# Design review: a minibinder against an alpha amylase N-terminal Ig-like domain-containing protein

The target was an alpha amylase N-terminal Ig-like domain-containing protein from *Psychroserpens*.

Target sequence: MKKNVTIILVSVFITLSFSCKQNVNNVTTINEDTFEVNAENEKIKLAVKEAQETLDYFIEELSKHAKDTNYWFVVKTKFESADYNEHMWVSTLGFDTNHFTGILINEPYWVQNVSIGDTVKIIRTDIEDWVITNDVKQISEGDFTEKYLFEEQ

Starting binder: MIRERPDLEEAIEEIVDKVDRAQRGIASSILLLILGSDLATLRERAKAEGSDEQKRTIEKAIASFLRVKARR

The predicted pose of the binder on its target:
Amino acid sequence: MKKNVTIILVSVFITLSFSCKQNVNNVTTINEDTFEVNAENEKIKLAVKEAQETLDYFIEELSKHAKDTNYWFVVKTKFESADYNEHMWVSTLGFDTNHFTGILINEPYWVQNVSIGDTVKIIRTDIEDWVITNDVKQISEGDFTEKYLFEEQ
Amino acid sequence: MIRERPDLEEAIEEIVDKVDRAQRGIASSILLLILGSDLATLRERAKAEGSDEQKRTIEKAIASFLRVKARR
């Protein structure tokens, strides 16, 4: 029974890539043995997916505004440690083929192998969120995950 | 060399002060982004090792932070 649910979910995920909203709730009603997904975790996963699906827009804007020092182009990625992982922001300097290069702008608490101010390189598939901001022009785009980090049920 | 970590009470006092300053003054979008991530990390730390009072203090700081973000 669970194997059939998994196969169906994979197929449904592929066919829903064109943003049709029908039958989203069928995943939760297919089988009573299906372990209920935490709604907050699911919202965060969908937000990460949206960040990934729109990342080409972020990359294009980074290129367009490279000379405007009032712009900030920031990406979020997971840094791993032995105890806990940390999801931290990196101010990007550039993008090359499949990697962002940037400066870590959060101070790690658990992670020991990087520090605030370090240059880091991040493969684009590891991006969990992005932000474009310019306070002079009043631009604020992205930030798909933050509202679900602090949302109460 | 292993980086020293502030104890939880000190970290809470520091982040509460940062939120209070953001409430009283101008906070750039980048400073708010940094602060949001730091609050999320501190909340997870408090879940693992914090007292009920420490957890409540962090939740109040998060609520204040969200009000600052909403003003923008």
């Amino acid at each position: 029974m669970k194997k059939n649910v998994t196969i169906i979910l994979v197929s449904v995920f592929i066919t829903l890539s064109f943003s049709c909203k029908q039958n989203v709730n069928n995943v939760t009603t297919i089988n009573e043995d299906t372990f209920e997904v935490n709604a907050e975790n699911e919202k965060i996963k969908l937000a990460v997916k949206e960040a990934q699906e729109t990342l080409d827009y972020f990359i294009e804007e980074l290129s367009k505004h490279a000379k405007d020092t009032n712009y900030w182009f920031v990406v979020k990625t997971k840094f791993e440690s032995a105890d806990y992982n940390e999801h931290m922001w990196v101010s990007t300097l550039g993008f090359d083929t499949n990697h962002f290069t940037g400066i870590l702008i959060n101070e790690p608490y658990w992670v020991q192998n990087v520090s605030i101010g370090d240059t880091v390189k991040i493969i684009r598939t590891d991006i969990e969120d992005w932000v474009i901001t310019n306070d002079v022009k009043q631009i604020s785009e992205g930030d798909f995950t933050e509202k679900y980090l602090f949302e109460e049920q | 060399m292993i980086r020293e970590r502030p104890d939880l009470e000190e970290a809470i006092e520091e982040i509460v002060d940062k939120v209070d300053r953001a409430q009283r003054g101008i906070a750039s979008s980048i400073l708010l982004l940094i602060l949001g991530s730091d609050l999320a990390t501190l909340r997870e730390r408090a879940k693992a090792e914090g007292s009920d009072e420490q957890k409540r203090t962090i939740e109040k700081a998060i609520a204040s932070f969200l009000r600052v973000k909403a003003r923008r």

All structures and outcomes were computed rather than measured, with effects on binding inferred from models of each complex.

## Trial 1: p.Ser28Thr

Binder Ser28, in a loop, only grazed target Asp135. Replacing it with threonine left the modelled interaction about the same, and the starting binder remained the working design. Thr28 made equally marginal contact, so its extra methyl group probably had little to engage.

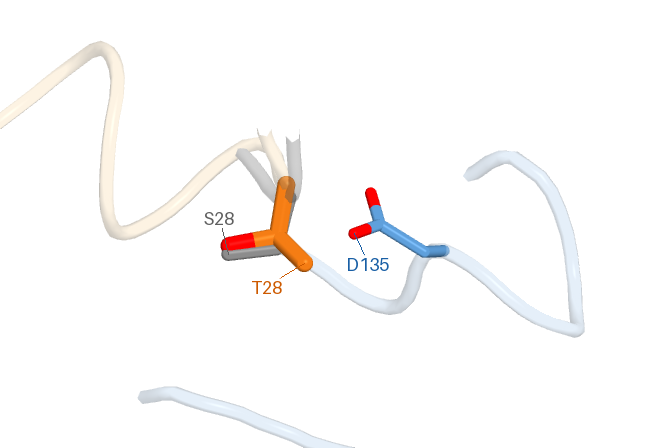
The p.Ser28Thr site beside target Asp135, with the old side chain gray, the new one orange and the target blue. Dashes in these pictures mark polar contacts in a single prediction; a bond that most other predictions lack is treated as absent in the text.

## Trial 2: p.Ile2Phe/p.Arg5Glu/p.Gly36Tyr

In the binder's N-terminal loop, Ile2 brushed target Gln112 and Arg5 lay against target Tyr109 and Trp110. Gly36, in helix 2, just reached target Glu146 and Phe150.

The combination gave a large predicted loss and was dropped. None of the new residues held a stable contact, the binder shifted, and its Arg3 lost hydrogen bonds to target Val111, Val114 and Ser115. Crowding by tyrosine, or a poor match between glutamate and aromatic rings, may have contributed.

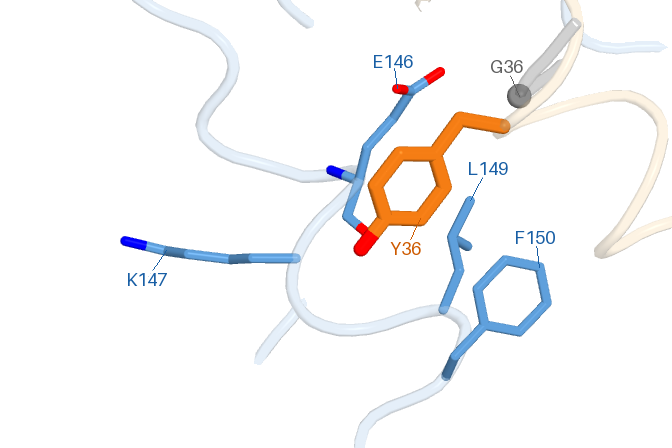
The p.Gly36Tyr site with target Glu146, Lys147, Leu149 and Phe150.

## Trial 3: p.Lys69Val

Lys69, in binder helix 3, formed salt bridges with target Asp143 and Glu146. With valine the modelled interaction became much weaker, so lysine stayed. The variant could not be placed reliably on the target, plausibly because a short, uncharged side chain could neither reach nor complement this acidic patch.

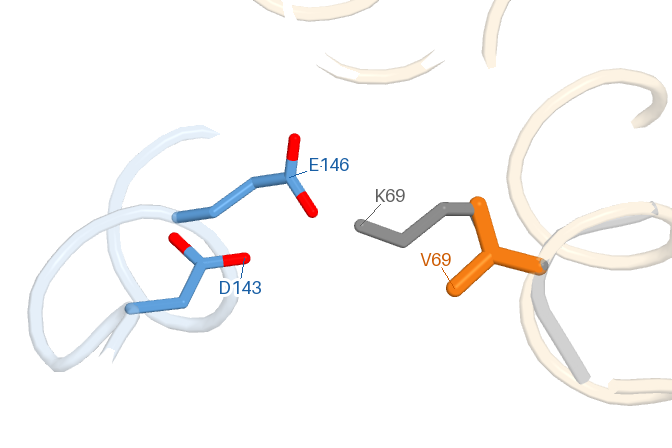
The p.Lys69Val mutation overlaid on the earlier pose, near target Asp143 and Glu146.

## Trial 4: p.Ser37Asp/p.Ala40Arg/p.Lys69Tyr

In binder helix 2, Ser37 hydrogen-bonded to the backbone of target His87 and Ala40 rested on target Phe150. Binder Lys69 paired with target Asp143 and Glu146.

Together, the mutations were expected to hurt and were not kept. In a shifted pose, Asp37 hydrogen-bonded to target Asn106, while binder Asp38 lost that bond. Arg40 formed a salt bridge with target Glu146 but approached the target's positive Lys76, and Tyr69 hydrogen-bonded to Asp143. Repulsion and the missing lysine salt bridges may have outweighed the new bonds.

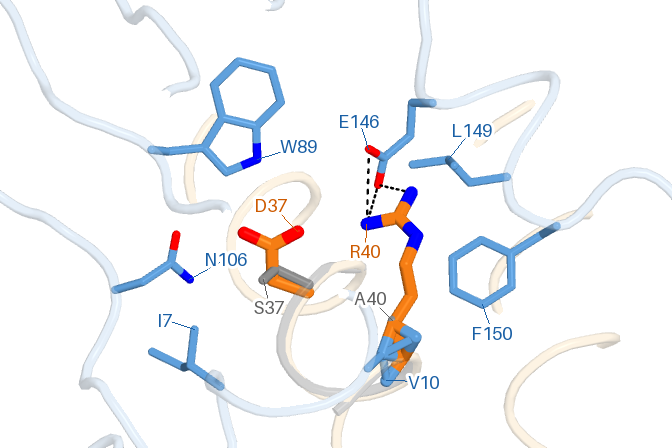
The p.Ser37Asp/p.Ala40Arg sites with target Trp89, Asn106, Glu146, Leu149 and Phe150.

## Trial 5: p.Ser37Met

Methionine replaced binder Ser37, removing the hydroxyl that bonded to the backbone of target His87. The predicted loss was large, and the working design stood. No dependable binding arrangement emerged; a long, nonpolar side chain was probably hard to accommodate so near the target backbone.

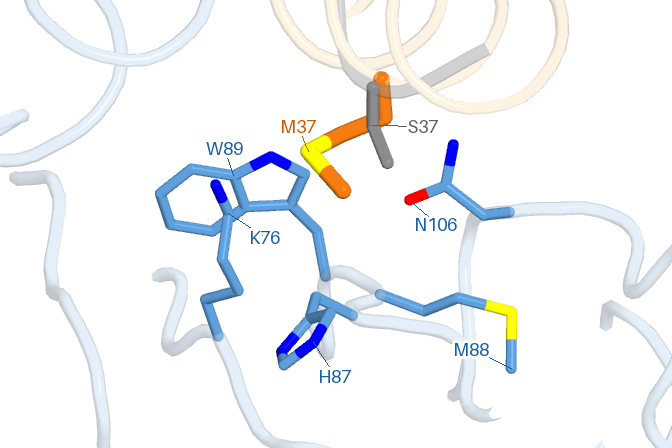
The p.Ser37Met mutation overlaid on the earlier pose, among target Lys76, His87, Trp89 and Asn106.

## Trial 6: p.Arg5Leu/p.Ile30Leu/p.Ile34Val

Binder Arg5 lay against target Tyr109 and Trp110. In helix 2, Ile30 touched target Trp72, while Ile34 met target Ile105 and hydrogen-bonded through its backbone to target Asn106.

The modelled interaction got stronger, and this variant became the working design. Leu5 packed against target Trp110 and Gln112, Leu30 reached both Trp72 and Ile105, and Val34 preserved its predecessor's contacts. Binder Arg3 gained a backbone-to-backbone bond with Gln112, although some hydrogen bonds disappeared, including that from binder Ser37 to target His87. Better nonpolar fit was a plausible cause, but no single mutation could be credited.

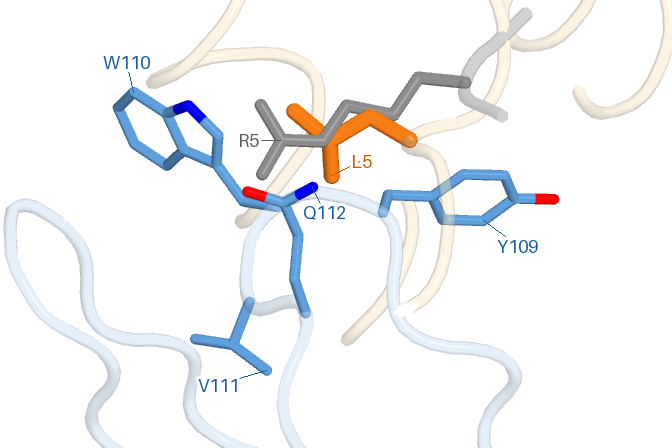
The p.Arg5Leu site with target Tyr109, Trp110, Val111 and Gln112.

## Trial 7: p.Ser37Thr

In the new working design, binder Ser37 hydrogen-bonded to target Asn106. Threonine brought a predicted gain and was carried forward.

Thr37 hydrogen-bonded to target Trp89 and nestled against both Trp89 and Asn106. Elsewhere, binder Leu5 picked up target Tyr109 and binder Ala40 reached target Leu149. Threonine probably suited the site because it kept a hydroxyl and added a little packing surface, without methionine's length or aspartate's charge.

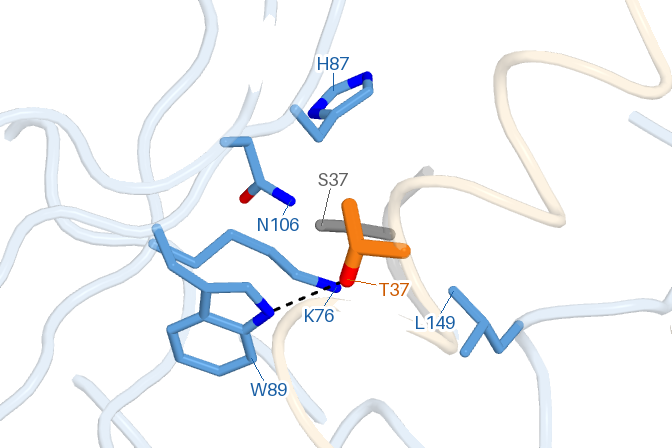
The p.Ser37Thr site with target Lys76, His87, Trp89, Asn106 and Leu149.

## Trial 8: p.Pro6Ile

Pro6, in the binder's N-terminal loop, sat against target Glu107 and Tyr109. Isoleucine was expected to hurt, so proline was retained. Ile6 touched only Tyr109, and binder Arg43 lost its hydrogen bond to the backbone of target Phe150. Proline's ring may have held the loop in a shape that matched the target.

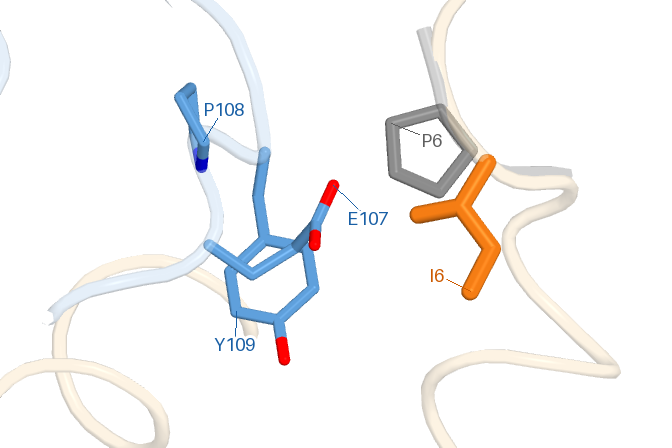
The p.Pro6Ile site beside target Glu107, Pro108 and Tyr109.

## Trial 9: p.Arg3Lys/p.Phe65Ala/p.Leu66His

Binder Arg3 made a salt bridge with target Glu107 and hydrogen bonds with target Pro108, Val111 and Gln112. In helix 3, Phe65 and Leu66 both leaned on target Phe150.

A large predicted loss ruled this set out. The binder moved, with Lys3 only skimming target Tyr109, Trp110 and Gln112. Ala65 had no lasting contact and His66 scarcely reached Phe150. Lysine kept the charge but lacked arginine's branched hydrogen-bonding head, and the other mutations removed nonpolar surface, so both patches may have suffered.

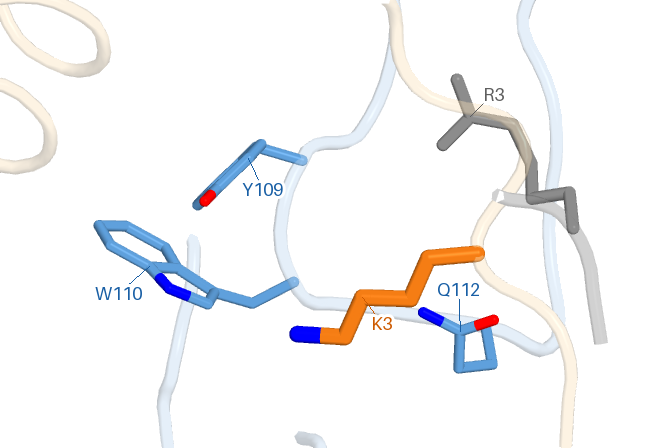
The p.Arg3Lys site with target Tyr109, Trp110 and Gln112.

## Trial 10: p.Thr41Ser

Thr41, in binder helix 2, contacted target Glu86 and Tyr109. Serine made no appreciable difference to predicted binding, and the working design kept threonine. Ser41 still touched Tyr109, hydrogen-bonded to Glu86 and bonded through its backbone to target Trp110. These polar contacts may have offset the missing methyl group.

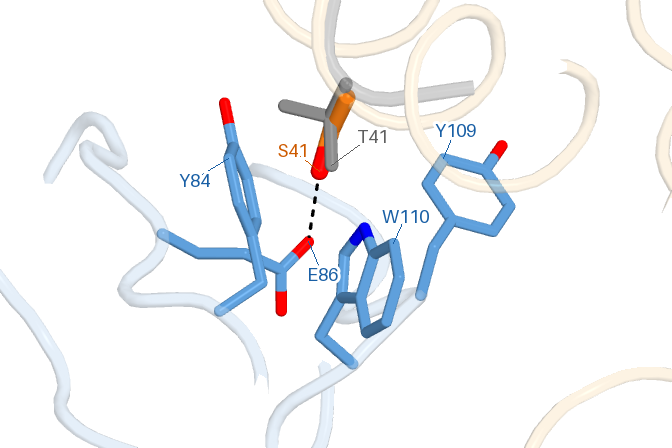
The p.Thr41Ser site among target Tyr84, Glu86, Tyr109 and Trp110.

## Trial 11: p.Val34Ser/p.Gly36Trp/p.Leu39Trp

All three positions lay in binder helix 2. Val34 contacted target Ile105 and Asn106, Gly36 lightly touched target Leu149 and Phe150, and Leu39 packed against that same phenylalanine.

The modelled interaction weakened sharply, and the set was discarded. The pose was too uncertain to assign contacts. Two tryptophans may have overfilled the space around Phe150, while serine offered less nonpolar surface to Ile105.

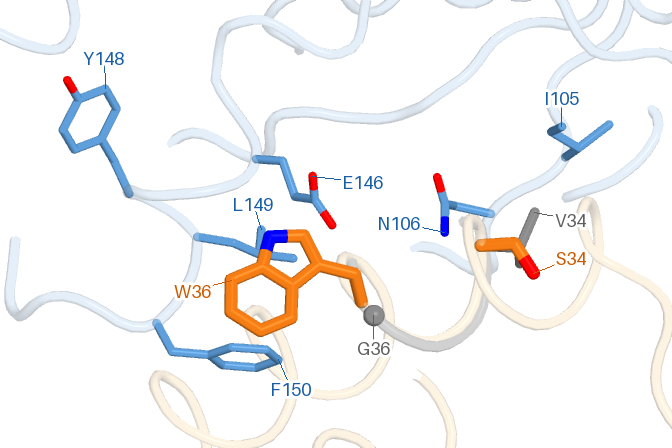
The p.Val34Ser/p.Gly36Trp mutations overlaid on the earlier pose, with target Ile105, Asn106, Leu149 and Phe150.

## Trial 12: p.Ile2Ala/p.Ser64Gly/p.Phe65Tyr

Binder Ile2 rested on target Gln112. In helix 3, Ser64 had no consistent partner and Phe65 met target Phe150.

The result was a predicted loss, and none of the mutations was adopted. Tyr65 kept Phe150 and added a hydrogen bond to target Glu146. Ala2 bonded to Gln112 through its backbone, but binder Arg3 lost its own backbone bonds to that residue. A loosened loop or a helix destabilized by glycine could have been responsible.

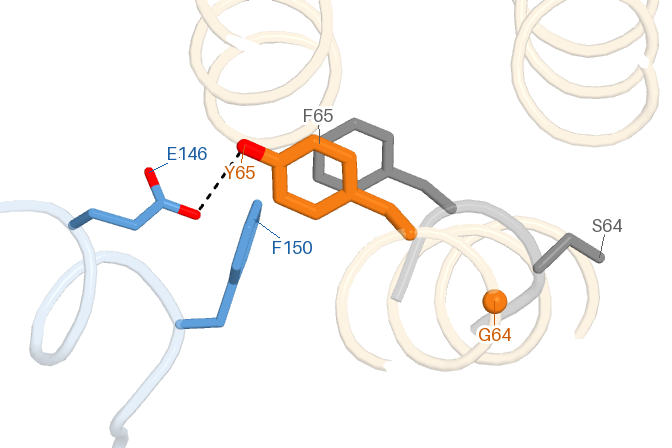
The p.Ser64Gly/p.Phe65Tyr sites with target Glu146 and Phe150.

## Trial 13: p.Leu33Phe

Leu33, in binder helix 2, sat against target strand residues Val74, Trp89 and Val131. Phenylalanine was expected to hurt greatly, so leucine stayed.

The binder repositioned. Phe33 kept Val131 and made a backbone hydrogen bond to Trp89, but traded its packing against Val74 and Trp89 for target Asp143 and Glu146. The rigid ring apparently did not fit the hydrophobic site that accepted leucine.

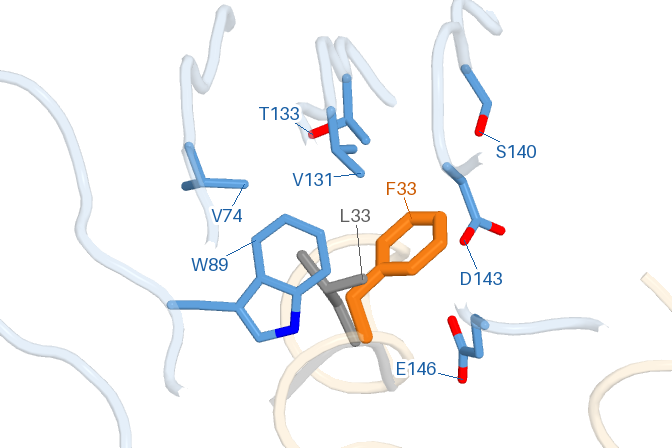
The p.Leu33Phe site with target Val74, Trp89, Val131, Asp143 and Glu146.

## Trial 14: p.Ile2His/p.Pro6Phe/p.Arg45Trp

Binder Ile2 touched target Gln112, and binder Pro6 touched target Glu107 and Tyr109. Arg45, in helix 2, lay along target Tyr109 and Trp110 and hydrogen-bonded to the Tyr109 backbone.

The modelled interaction got weaker, leaving the working design unchanged. In an altered pose, His2 still met Gln112, Phe6 contacted target Pro108 and Tyr109, and Trp45 kept the aromatic contacts without the hydrogen bond. Binder Thr37 switched its hydrogen bond from target Trp89 to Asn106. The new rings may collectively have displaced the binder.

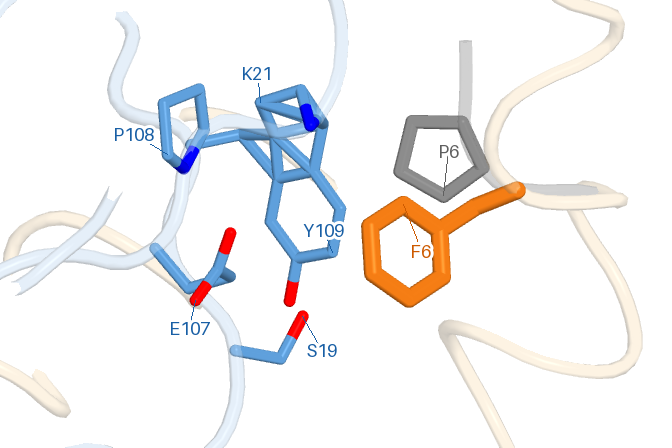
The p.Pro6Phe site near target Glu107, Pro108 and Tyr109.

## Trial 15: p.Arg3Glu/p.Glu44Asp/p.Phe65Arg

Binder Arg3 paired with target Glu107 and bonded to the adjoining backbone. Glu44, in helix 2, contacted target Tyr84, and Phe65, in helix 3, contacted target Phe150.

This set produced a large predicted loss and was abandoned. No trustworthy pose was obtained. Likely liabilities were a negative charge facing Glu107 and a positive one in the nonpolar cluster around Phe150, though the three mutations' effects could not be separated.

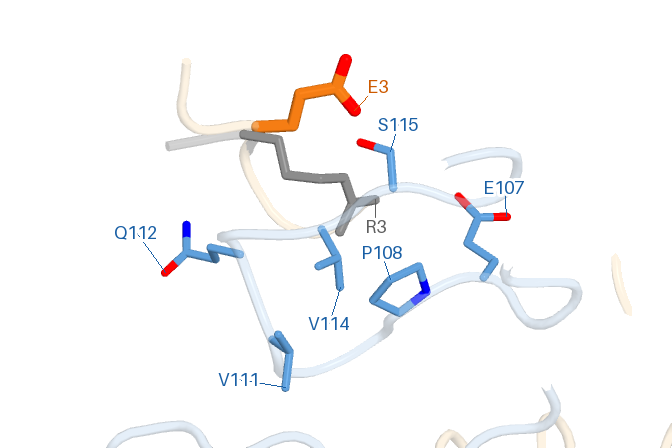
The p.Arg3Glu mutation overlaid on the earlier pose, with target Glu107, Pro108, Val111 and Gln112.

## Trial 16: p.Ile2Asp

Near the binder's N-terminus, Ile2 packed against target Gln112. Aspartate weakened the modelled interaction and was not retained. Asp2 found no stable partner, and neighboring Arg3 lost its packing and backbone bonds with Gln112. Isoleucine probably helped seat this stretch against the target loop.

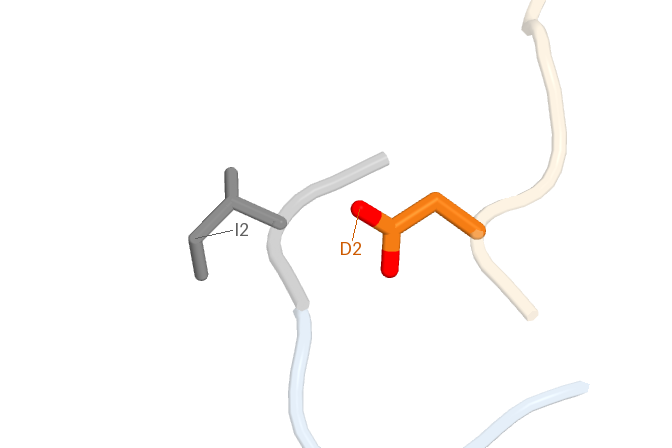
The p.Ile2Asp site, with no target residue near enough to be drawn.

## Trial 17: p.Arg3Val/p.Ser29Thr/p.Ala40Val

Binder Arg3 engaged the target loop from Glu107 to Ser115. In helix 2, Ser29 touched target Thr133 and hydrogen-bonded to target Asp135, while Ala40 met target Leu149 and Phe150.

The combination was expected to hurt and was set aside. Val3 preserved the backbone bonds to target Gln112 but lost arginine's salt bridge and side-chain hydrogen bonds. Thr29 added a bond to Thr133, and Val40 kept alanine's partners. Losing arginine was a plausible cause, although binder Leu33 also left target Val74 and binder Thr37 lost its bond to target Trp89.

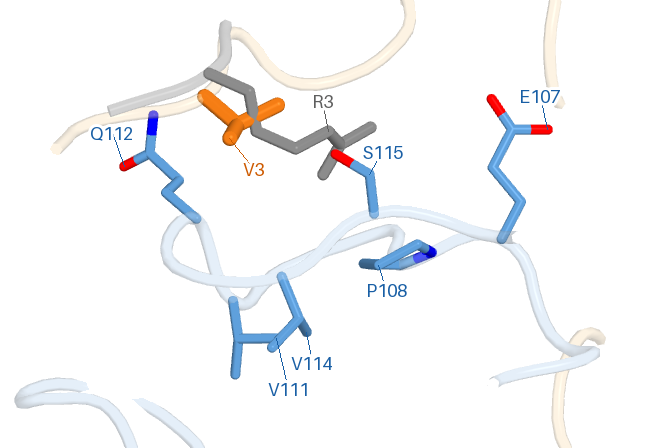
The p.Arg3Val site with target Glu107, Pro108, Val111, Gln112 and Ser115.

## Trial 18: p.Leu5Val/p.Glu14Leu/p.Arg45Lys

Binder Leu5 contacted target Tyr109, Trp110 and Gln112. Glu14, in helix 1, sat near the like-charged target Glu107. Binder Arg45 lay against Tyr109 and Trp110 and bonded to the Tyr109 backbone.

The modelled interaction became far weaker, and the working design was kept. The pose changed, Val5 and Lys45 both lost Tyr109, and Leu14 made no persistent contact. Reduced coverage of that tyrosine may have outweighed any relief of charge repulsion.

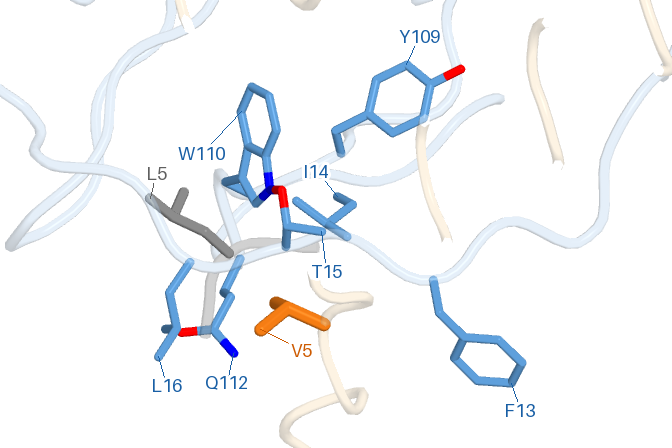
The p.Leu5Val site with target Tyr109, Trp110 and Gln112.

## The final design

The best design came from trial 7 and carried p.Arg5Leu/p.Ile30Leu/p.Ile34Val/p.Ser37Thr. It showed a predicted gain over the starting binder, with a confidently modelled interface.

Final sequence: MIRELPDLEEAIEEIVDKVDRAQRGIASSLLLLVLGTDLATLRERAKAEGSDEQKRTIEKAIASFLRVKARR

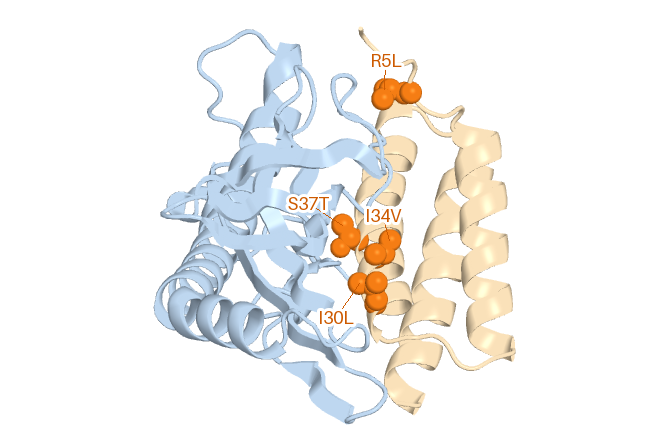
The whole final complex, with the target pale blue, the binder pale orange and side chains that differ from the start as orange spheres.

## What the predictions favored

Along the target loop from Glu107 to Ser115, the predictions favored binder Arg3 for its salt bridge and hydrogen bonds, flanked by nonpolar Ile2, Leu5 and Pro6. Binder Arg45 also covered target Tyr109 and Trp110. Single mutations supported Ile2 and Pro6, whereas the evidence for the others came from combinations.

In binder helix 2, the models preferred leucine at 33 against target Val74, Trp89 and Val131, and threonine at 37 against target Trp89 and Asn106. Aliphatic side chains at 30 and 34 covered target Trp72 and Ile105, while binder positions 28 and 41 accepted serine or threonine.

Target Phe150 was surrounded by the binder's nonpolar Leu39, Ala40, Ile62, Phe65 and Leu66. Positive side chains complemented the target's acids, with binder Lys69 at Glu146 and the untested binder Arg72 at Asp135.

The predictions argued most directly against phenylalanine at binder position 33, methionine at 37 and valine at 69, followed by aspartate at 2 and isoleucine at 6. Large rings at 36 and replacements for Arg3 also fared poorly, though only tested in combination. Overall, the models favored modest adjustments to packing that preserved the salt bridges.